The starting design was a 75-residue minibinder that lay against a Rieske domain-containing protein from Streptomycetaceae, using its second and third helices and the long loop between them. All structures and outcomes here were computed rather than measured.

Target sequence: MSTAIVQTAMVEVAVGERAVVEVAVGEQWFPVVPYDSLVPGRGVAALVDGEQIALYRDRTGTVHAVGNRDPFSGAYVLSRGLLGSRDGVPVVLSPMYKQAFDLRTGVCLDEDETPDGTPATLPVWPVRTNSPSPQGS

Starting binder: PTEFERLIAELEKEAKSEEDKEILKEIKMFYELNKDFPDMIVNYGGSPTSTLEEFKRAMVERAKELLEKVRKKNQ

The two are predicted to dock like this:
Amino acid sequence: MSTAIVQTAMVEVAVGERAVVEVAVGEQWFPVVPYDSLVPGRGVAALVDGEQIALYRDRTGTVHAVGNRDPFSGAYVLSRGLLGSRDGVPVVLSPMYKQAFDLRTGVCLDEDETPDGTPATLPVWPVRTNSPSPQGS
Amino acid sequence: PTEFERLIAELEKEAKSEEDKEILKEIKMFYELNKDFPDMIVNYGGSPTSTLEEFKRAMVERAKELLEKVRKKNQ
Repeated sequence: MSTAIVQTAMVEVAVGERAVVEVAVGEQWFPVVPYDSLVPGRGVAALVDGEQIALYRDRTGTVHAVGNRDPFSGAYVLSRGLLGSRDGVPVVLSPMYKQAFDLRTGVCLDEDETPDGTPATLPVWPVRTNSPSPQGS
Repeated sequence: PTEFERLIAELEKEAKSEEDKEILKEIKMFYELNKDFPDMIVNYGGSPTSTLEEFKRAMVERAKELLEKVRKKNQ
């Protein structure tokens, strides 16, 4: 079974029956994954309207969308990083150099810039989780 | 064997400290959890890209860094 077929089937089930995580790109909201498919310690990556986005669910249940590219290495690996916290701030640790990025703002907690002087800040996208609405409540 | 596999074999032989052995276990864990797992779940109008090759390259780089550290300690 190809990855595309599996993804299509999961999206159809999520829209019909389960709360869906949506991400806003370019003022349009896109359904991406079922909320309950997100587990602590495992990020997912999606290509949404040209943006390669990493999604994480933190331990409070809040979902975050950040860029998947690690600015220190240039590698698109952040969805494969480790979720954690520092002083109450939800972070993802890059699998490459283990810098921590604030999931709410994209700011690197360890350094302001990469060695070549570019900002060490991830893009961040708005996220919402839409439960199937009760009809006429 | 792949470059990653060669580096892991060298590290298995050469890492001595508990710290370095734990880092090696971490590198292997990240690799095994991810090596067969594409993470492009949704594609709305863009060209798909594979992050799997980039992840594998990143793990090779991480293994090389550990091997350099280990060899410096073992001099």

From binder helix 2, E26 formed a salt bridge with target K98, and F30 rested on target G81, L82 and P95. In the loop, I41, V42 and Y44 made backbone hydrogen bonds along target A45 to D49. Helix 3 reached target Y76, P95 and M96, while binder N34, F37, D39, L52 and F55 gathered around target R80. Each trial was made on the best design so far, called the parent.

## Trial 1: N34R

Computed against the parent, N34R was negative for binding. At the end of helix 2, N34 had leaned on target R80 and hydrogen-bonded to it through its backbone. The variant could not be placed reliably, so repulsion between the two arginines was only a possible cause.

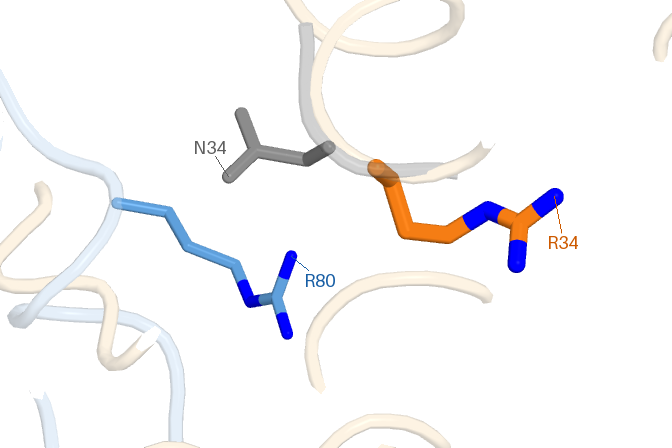
N34R laid onto the parent's pose beside target R80, with the old side chain gray, the new one orange and the target blue. Only one of the repeated predictions is pictured each time, with dashes for its possible hydrogen bonds; the text goes by what most predictions agree on, which may be fewer bonds.

## Trial 2: N43M

Introducing N43M was predicted to lower binding. Loop residue N43 had only grazed target L47, and the variant's pose was uncertain, so the contacts did not explain the loss.

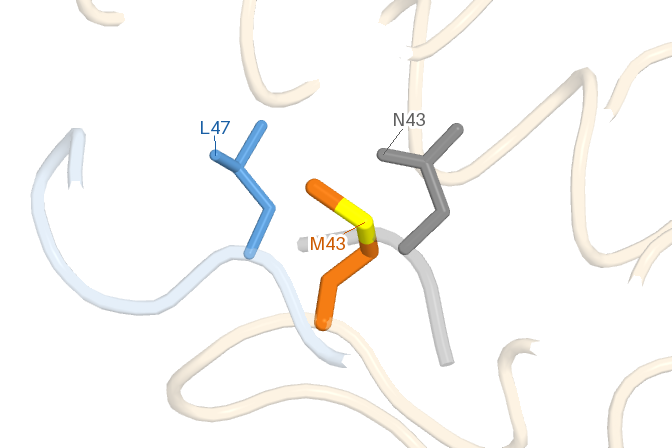
N43M beside target L47.

## Trial 3: F37I, M40Q, T51E

The predicted binding call for F37I, M40Q and T51E together was a large gain. In helix 3, T51 had merely brushed the target, whereas E51 lay against target R80 and formed a salt bridge with it. In the loop, Q40 settled on target V44, where M40 had skimmed target A45 and A46. I37 kept the phenylalanine's contacts with target R42 and R80.

Elsewhere, binder P38, A58 and R62 gained contacts with target R80, M96 and Y97, respectively. Binder D39 lost its salt bridge to R80, and binder L33 and E54 lost hydrogen bonds. An acid suited the target arginine, but no single replacement could be credited. This variant became the parent.

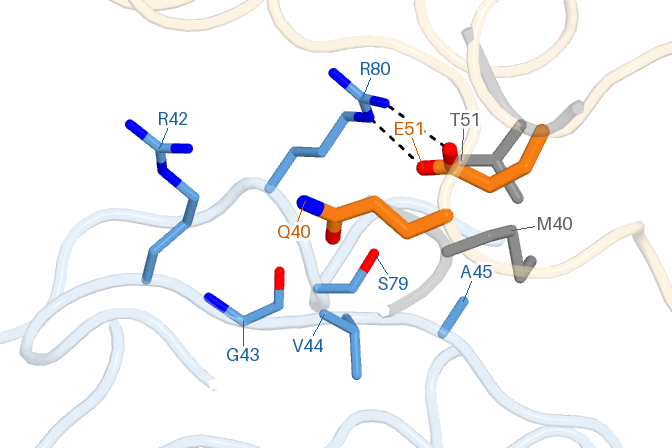
M40Q and T51E with target R42 to A45, S79 and R80, the old binder laid onto the new pose.

## Trial 4: L33Y, I37R, R62E

With L33Y, I37R and R62E, the binder was modelled to bind far more loosely. Y33 in helix 2 made fuller contact with target L82, but R37 brought a positive charge close to target R42. In helix 3, E62 stayed against target M96 and Y97 but lacked the arginine's hydrogen bond to the M96 backbone. The repulsion, the missing bond or both may have outweighed the added packing.

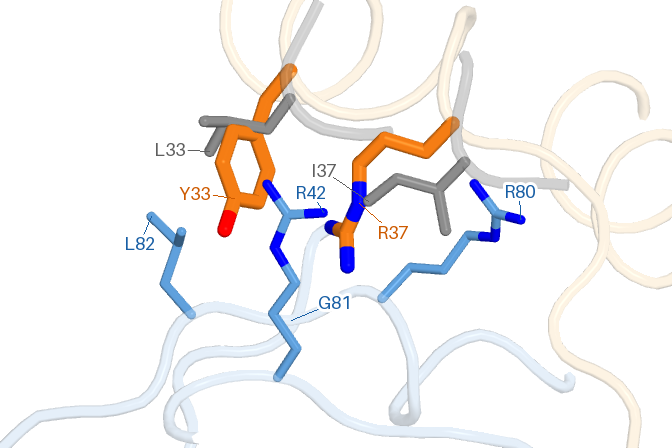
I37R and L33Y with target R42, R80, G81 and L82.

## Trial 5: N43A

The predicted binding outlook for N43A was negative. N43 had no stable target contact in this parent, and alanine only skimmed target L47. Farther away, binder R62 and E65 stopped packing against target Y97. Since methionine had also fared worse, asparagine may have helped shape the binder's loop.

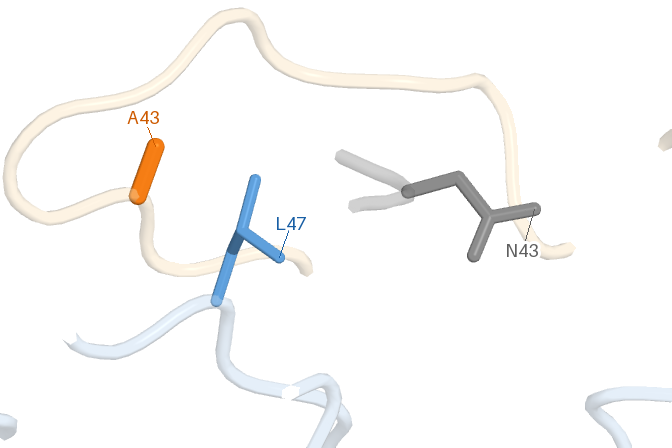
N43A near target L47, the old binder laid onto the new pose.

## Trial 6: F30Y

Computed against the parent, F30Y was strongly negative for binding. F30 had nestled among target G81, L82, S94, P95 and K98. Tyrosine lost the S94 and K98 contacts, and binder E65 no longer packed against target Y97. The site may have lacked room or a hydrogen-bond partner for the added hydroxyl.

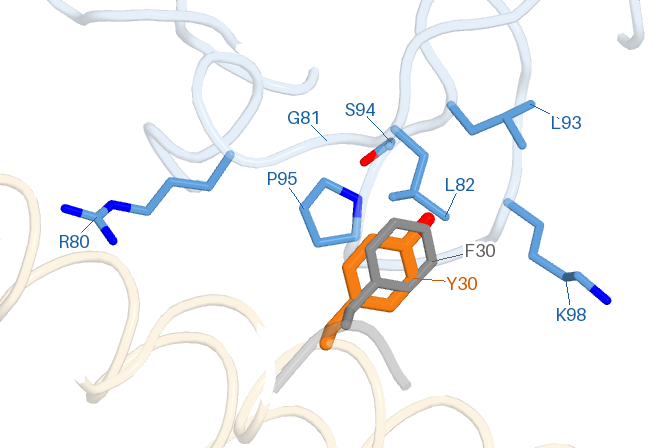
F30Y among target R80 to L82, L93 to P95 and K98.

## Trial 7: N43S, Y44M, R62I

Introducing N43S, Y44M and R62I was predicted to lower binding sharply. The two loop residues had made little target contact in the parent, while R62 had offered the target M96 backbone a hydrogen bond that an isoleucine side chain cannot supply. No dependable pose emerged, and the effects could not be separated.

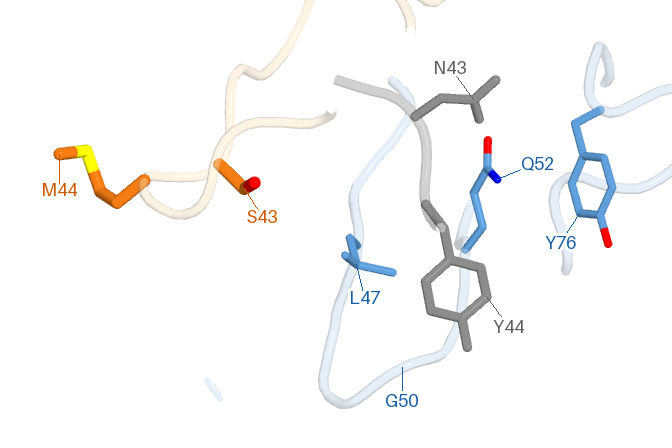
Y44M and N43S laid onto the parent's pose, with target L47, G50, Q52 and Y76.

## Trial 8: I37L, Q40P, E51S

The computed binding call for I37L, Q40P and E51S was a large loss. L37 stayed against target R42 but lost the backbone hydrogen bond to target R80, and the short, neutral S51 gave up the salt bridge. P40 met target A45 instead of V44. A weaker hold on R80 or a proline-stiffened loop could have contributed.

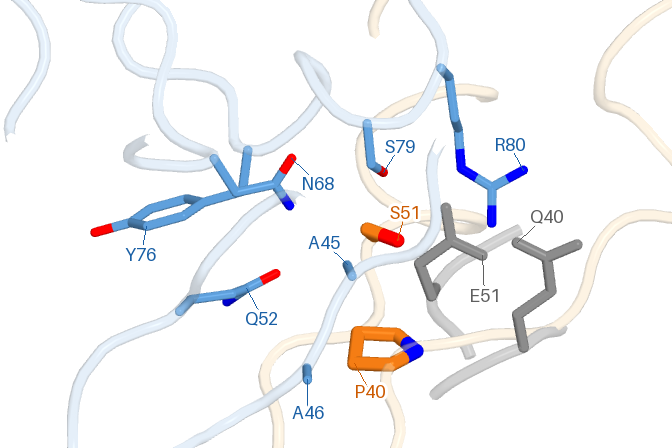
E51S and Q40P with target A45, A46, Q52, N68, Y76, S79 and R80.

## Trial 9: E26D

With E26D, the binder was predicted to bind more tightly. Both acids lay against target K98 and formed a salt bridge with it, so the contacts did not explain the gain. The shorter aspartate may have held that pairing with less flexibility to lose. E26D was carried forward into the new parent.

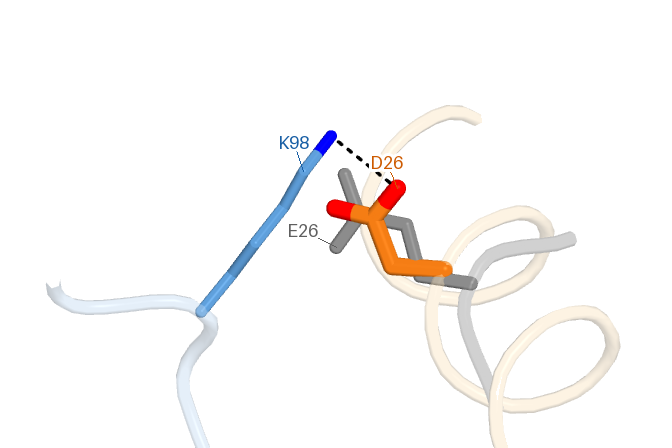
E26D beside target K98.

## Trial 10: R62W

The modelled binding outlook for R62W was strongly negative. Tryptophan kept contact with target M96 and Y97 and added P95, while binder E54 engaged target Y76. However, the hydrogen bond to the M96 backbone disappeared, as it had with glutamate. Arginine's long reach and polar tip seemed to matter more than extra packing.

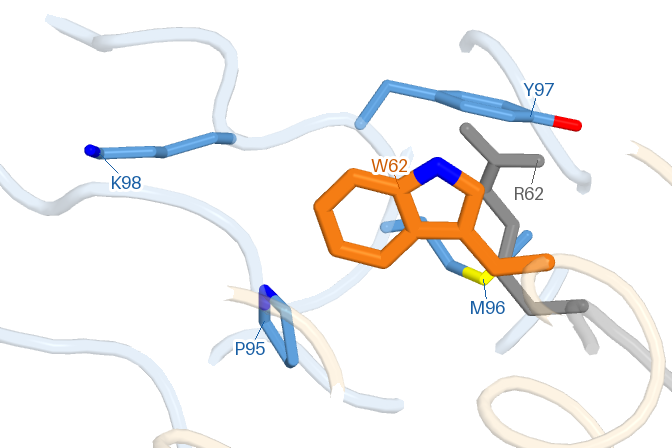
R62W with target P95, M96, Y97 and K98.

## Trial 11: D26P, E51I, A58L

Computed against the parent, D26P, E51I and A58L were together strongly negative for binding. They removed the acids paired with target K98 and R80, put proline into helix 2 and enlarged the helix 3 residue facing target M96. Any of these might have hurt, but the pose was too uncertain to tell.

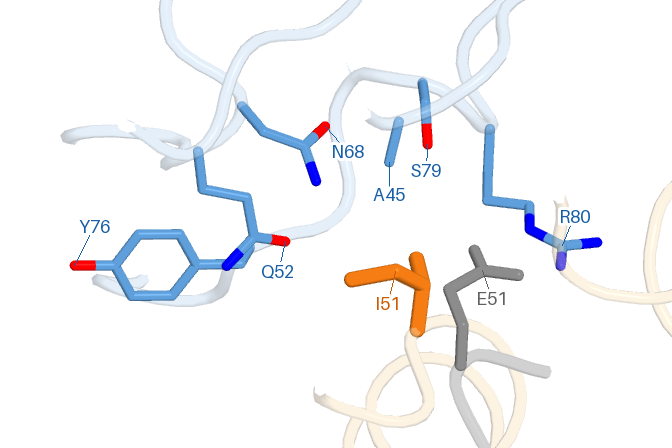
E51I with target A45, Q52, N68, Y76, S79 and R80.

## Trial 12: I37Y

Introducing I37Y was predicted to leave binding about the same. Like isoleucine, tyrosine lay against target R42 and bonded to target R80 through its backbone. Binder L33 also regained a backbone hydrogen bond to R42. This loop position appeared to accept either a branched or an aromatic side chain, and the parent kept I37.

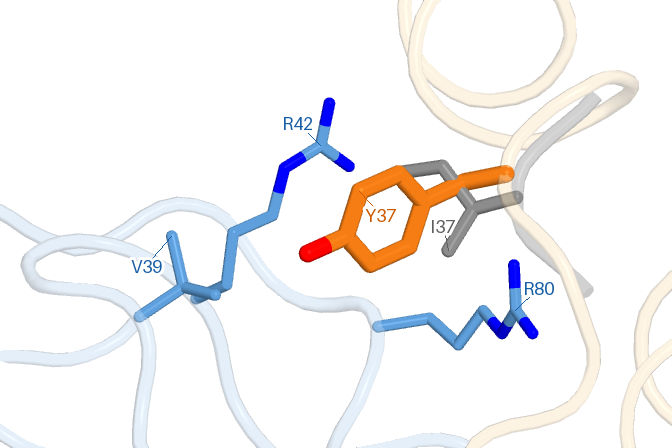
I37Y with target V39, R42 and R80.

## Trial 13: E65Y

The predicted binding call for E65Y was a loss. In helix 3, E65 had both rested against target Y97 and hydrogen-bonded to it. Tyrosine kept only the packing, suggesting that the carboxylate was useful as a hydrogen-bond acceptor.

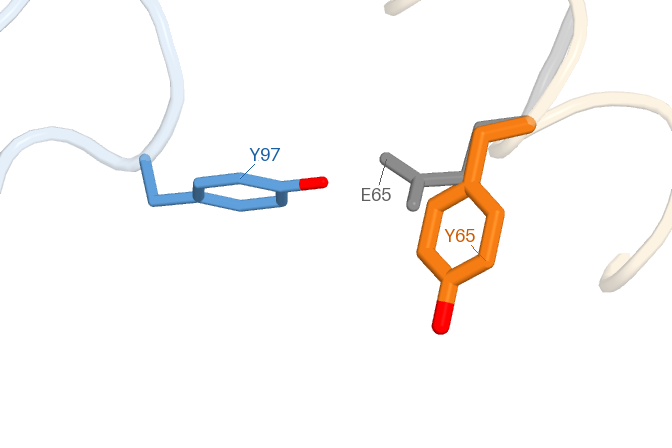
E65Y beside target Y97.

## Trial 14: M59W

With M59W, the binder was expected to bind far more loosely. M59 in helix 3 had scarcely reached target P95, whereas tryptophan pressed on both P95 and M96. Meanwhile, binder N34 and Q40 lost hydrogen bonds to the backbones of target R80 and A45, and binder L52 came away from R80. The bulky ring probably displaced other parts of the interface.

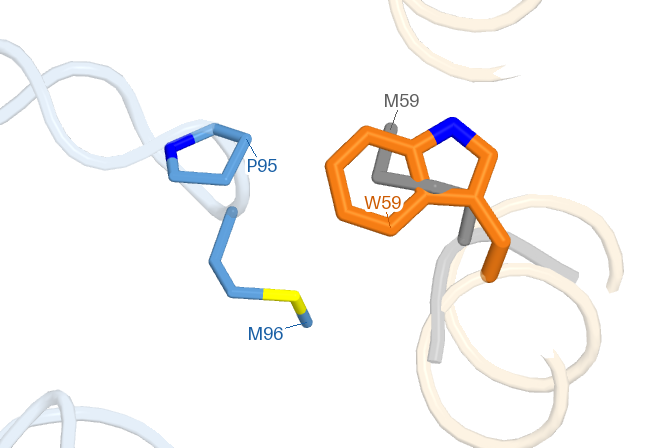
M59W with target P95 and M96.

## Trial 15: F55L

The computed binding outlook for F55L was strongly negative. From helix 3, F55 had spanned target V77, R80 and P95. Leucine no longer reached V77, and binder E65 lost its packing against target Y97. New contacts from binder E54 and M59 apparently could not make up for the broad ring.

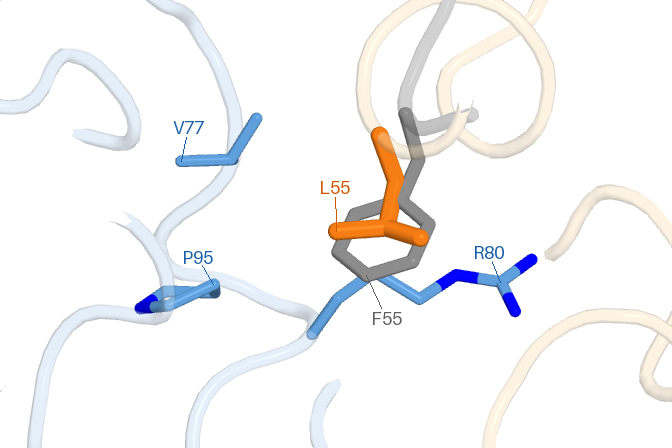
F55L with target V77, R80 and P95.

## Trial 16: F30Y

Computed against the parent that now carried D26, F30Y was again strongly negative for binding. Tyrosine retained target G81, L82 and P95 but lost S94. That loss was common to both F30Y trials, supporting the idea that the hydroxyl kept the ring from seating fully.

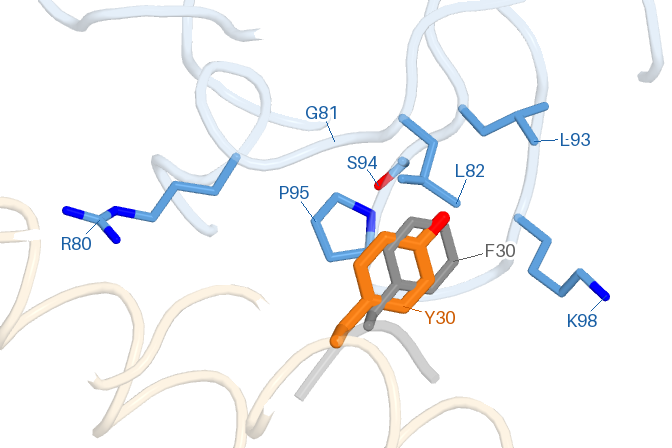
F30Y with target R80 to L82, L93 to P95 and K98.

## Trial 17: P38E

Introducing P38E was predicted to lower binding greatly. The backbone of P38 had hydrogen-bonded to target R80, which glutamate hardly reached despite its complementary charge. Proline's rigidity may have held the loop in position for that bond.

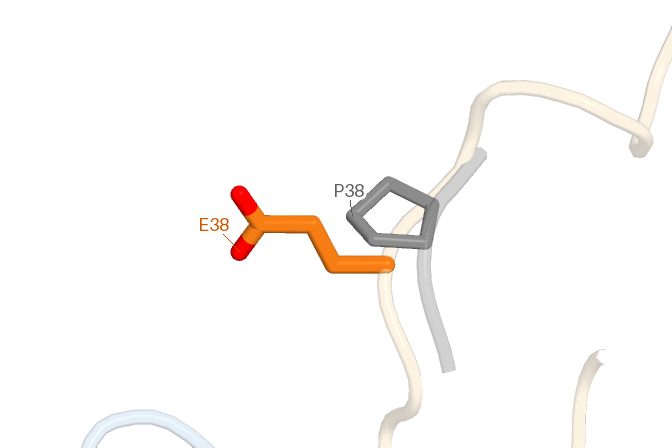
P38E, with no target residue close enough to be drawn.

## Trial 18: E51Y

The predicted binding call for E51Y was essentially no change. Tyrosine traded the salt bridge with target R80 for packing against target A45, A46 and Q52 and a hydrogen bond to the target L47 backbone. Binder D39 paired with R80 instead, while binder P38 and Q40 lost backbone hydrogen bonds and binder A58 left target M96. The gains and losses seemed to balance, and the parent kept E51.

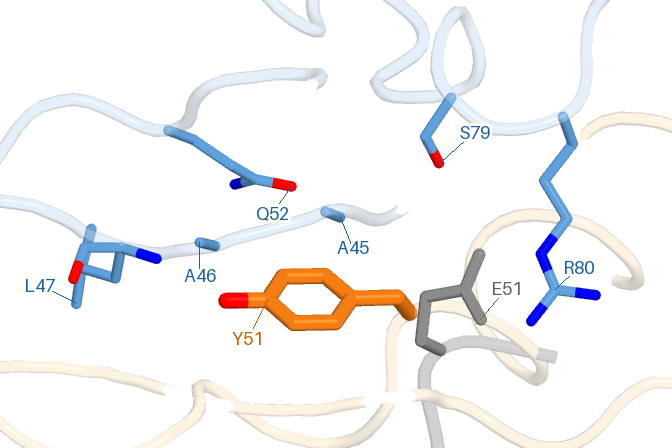
E51Y with target A45, A46, L47, Q52, S79 and R80.

## The final design

The best design was that of trial 9, carrying E26D, F37I, M40Q and T51E. It ranked far above the start in predicted binding, and its interface was modelled with confidence.

Final binder: PTEFERLIAELEKEAKSEEDKEILKDIKMFYELNKDIPDQIVNYGGSPTSELEEFKRAMVERAKELLEKVRKKNQ

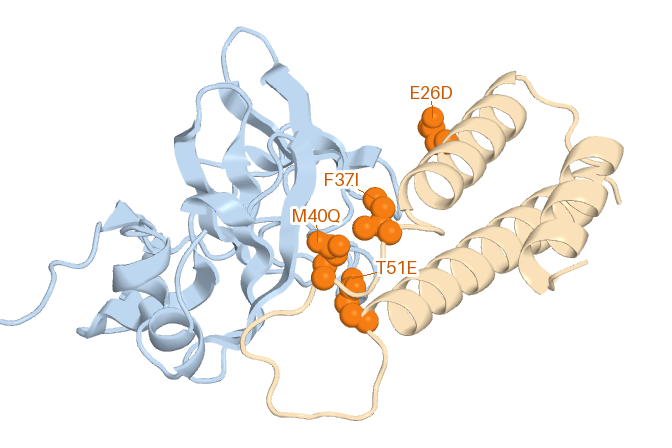
The whole final complex, with the target pale blue, the binder pale orange and the side chains that differ from the start as orange spheres.

## What the target wanted

The predictions favored a binder that enclosed target R80 with N34, I37, P38, E51, L52 and F55, while the backbones of binder Q40 and V42 paired with the target strand at A45 and L47. They preferred phenylalanine at binder positions 30 and 55, both against target P95, and proline at 38 and asparagine at 43 in the loop. Among polar contacts, they favored a short acid at 26 for target K98, arginine at 62 for the target M96 backbone and glutamate at 65 for target Y97. Binder positions 37 and 51 each also accepted tyrosine.

The predictions argued against a ring hydroxyl at binder position 30, arginine at 34, a smaller side chain at 55, and large aromatics at 59, 62 or 65, where packing came at the cost of hydrogen bonds. Positive charge near target R42 also looked best avoided, though it was tried only alongside other replacements.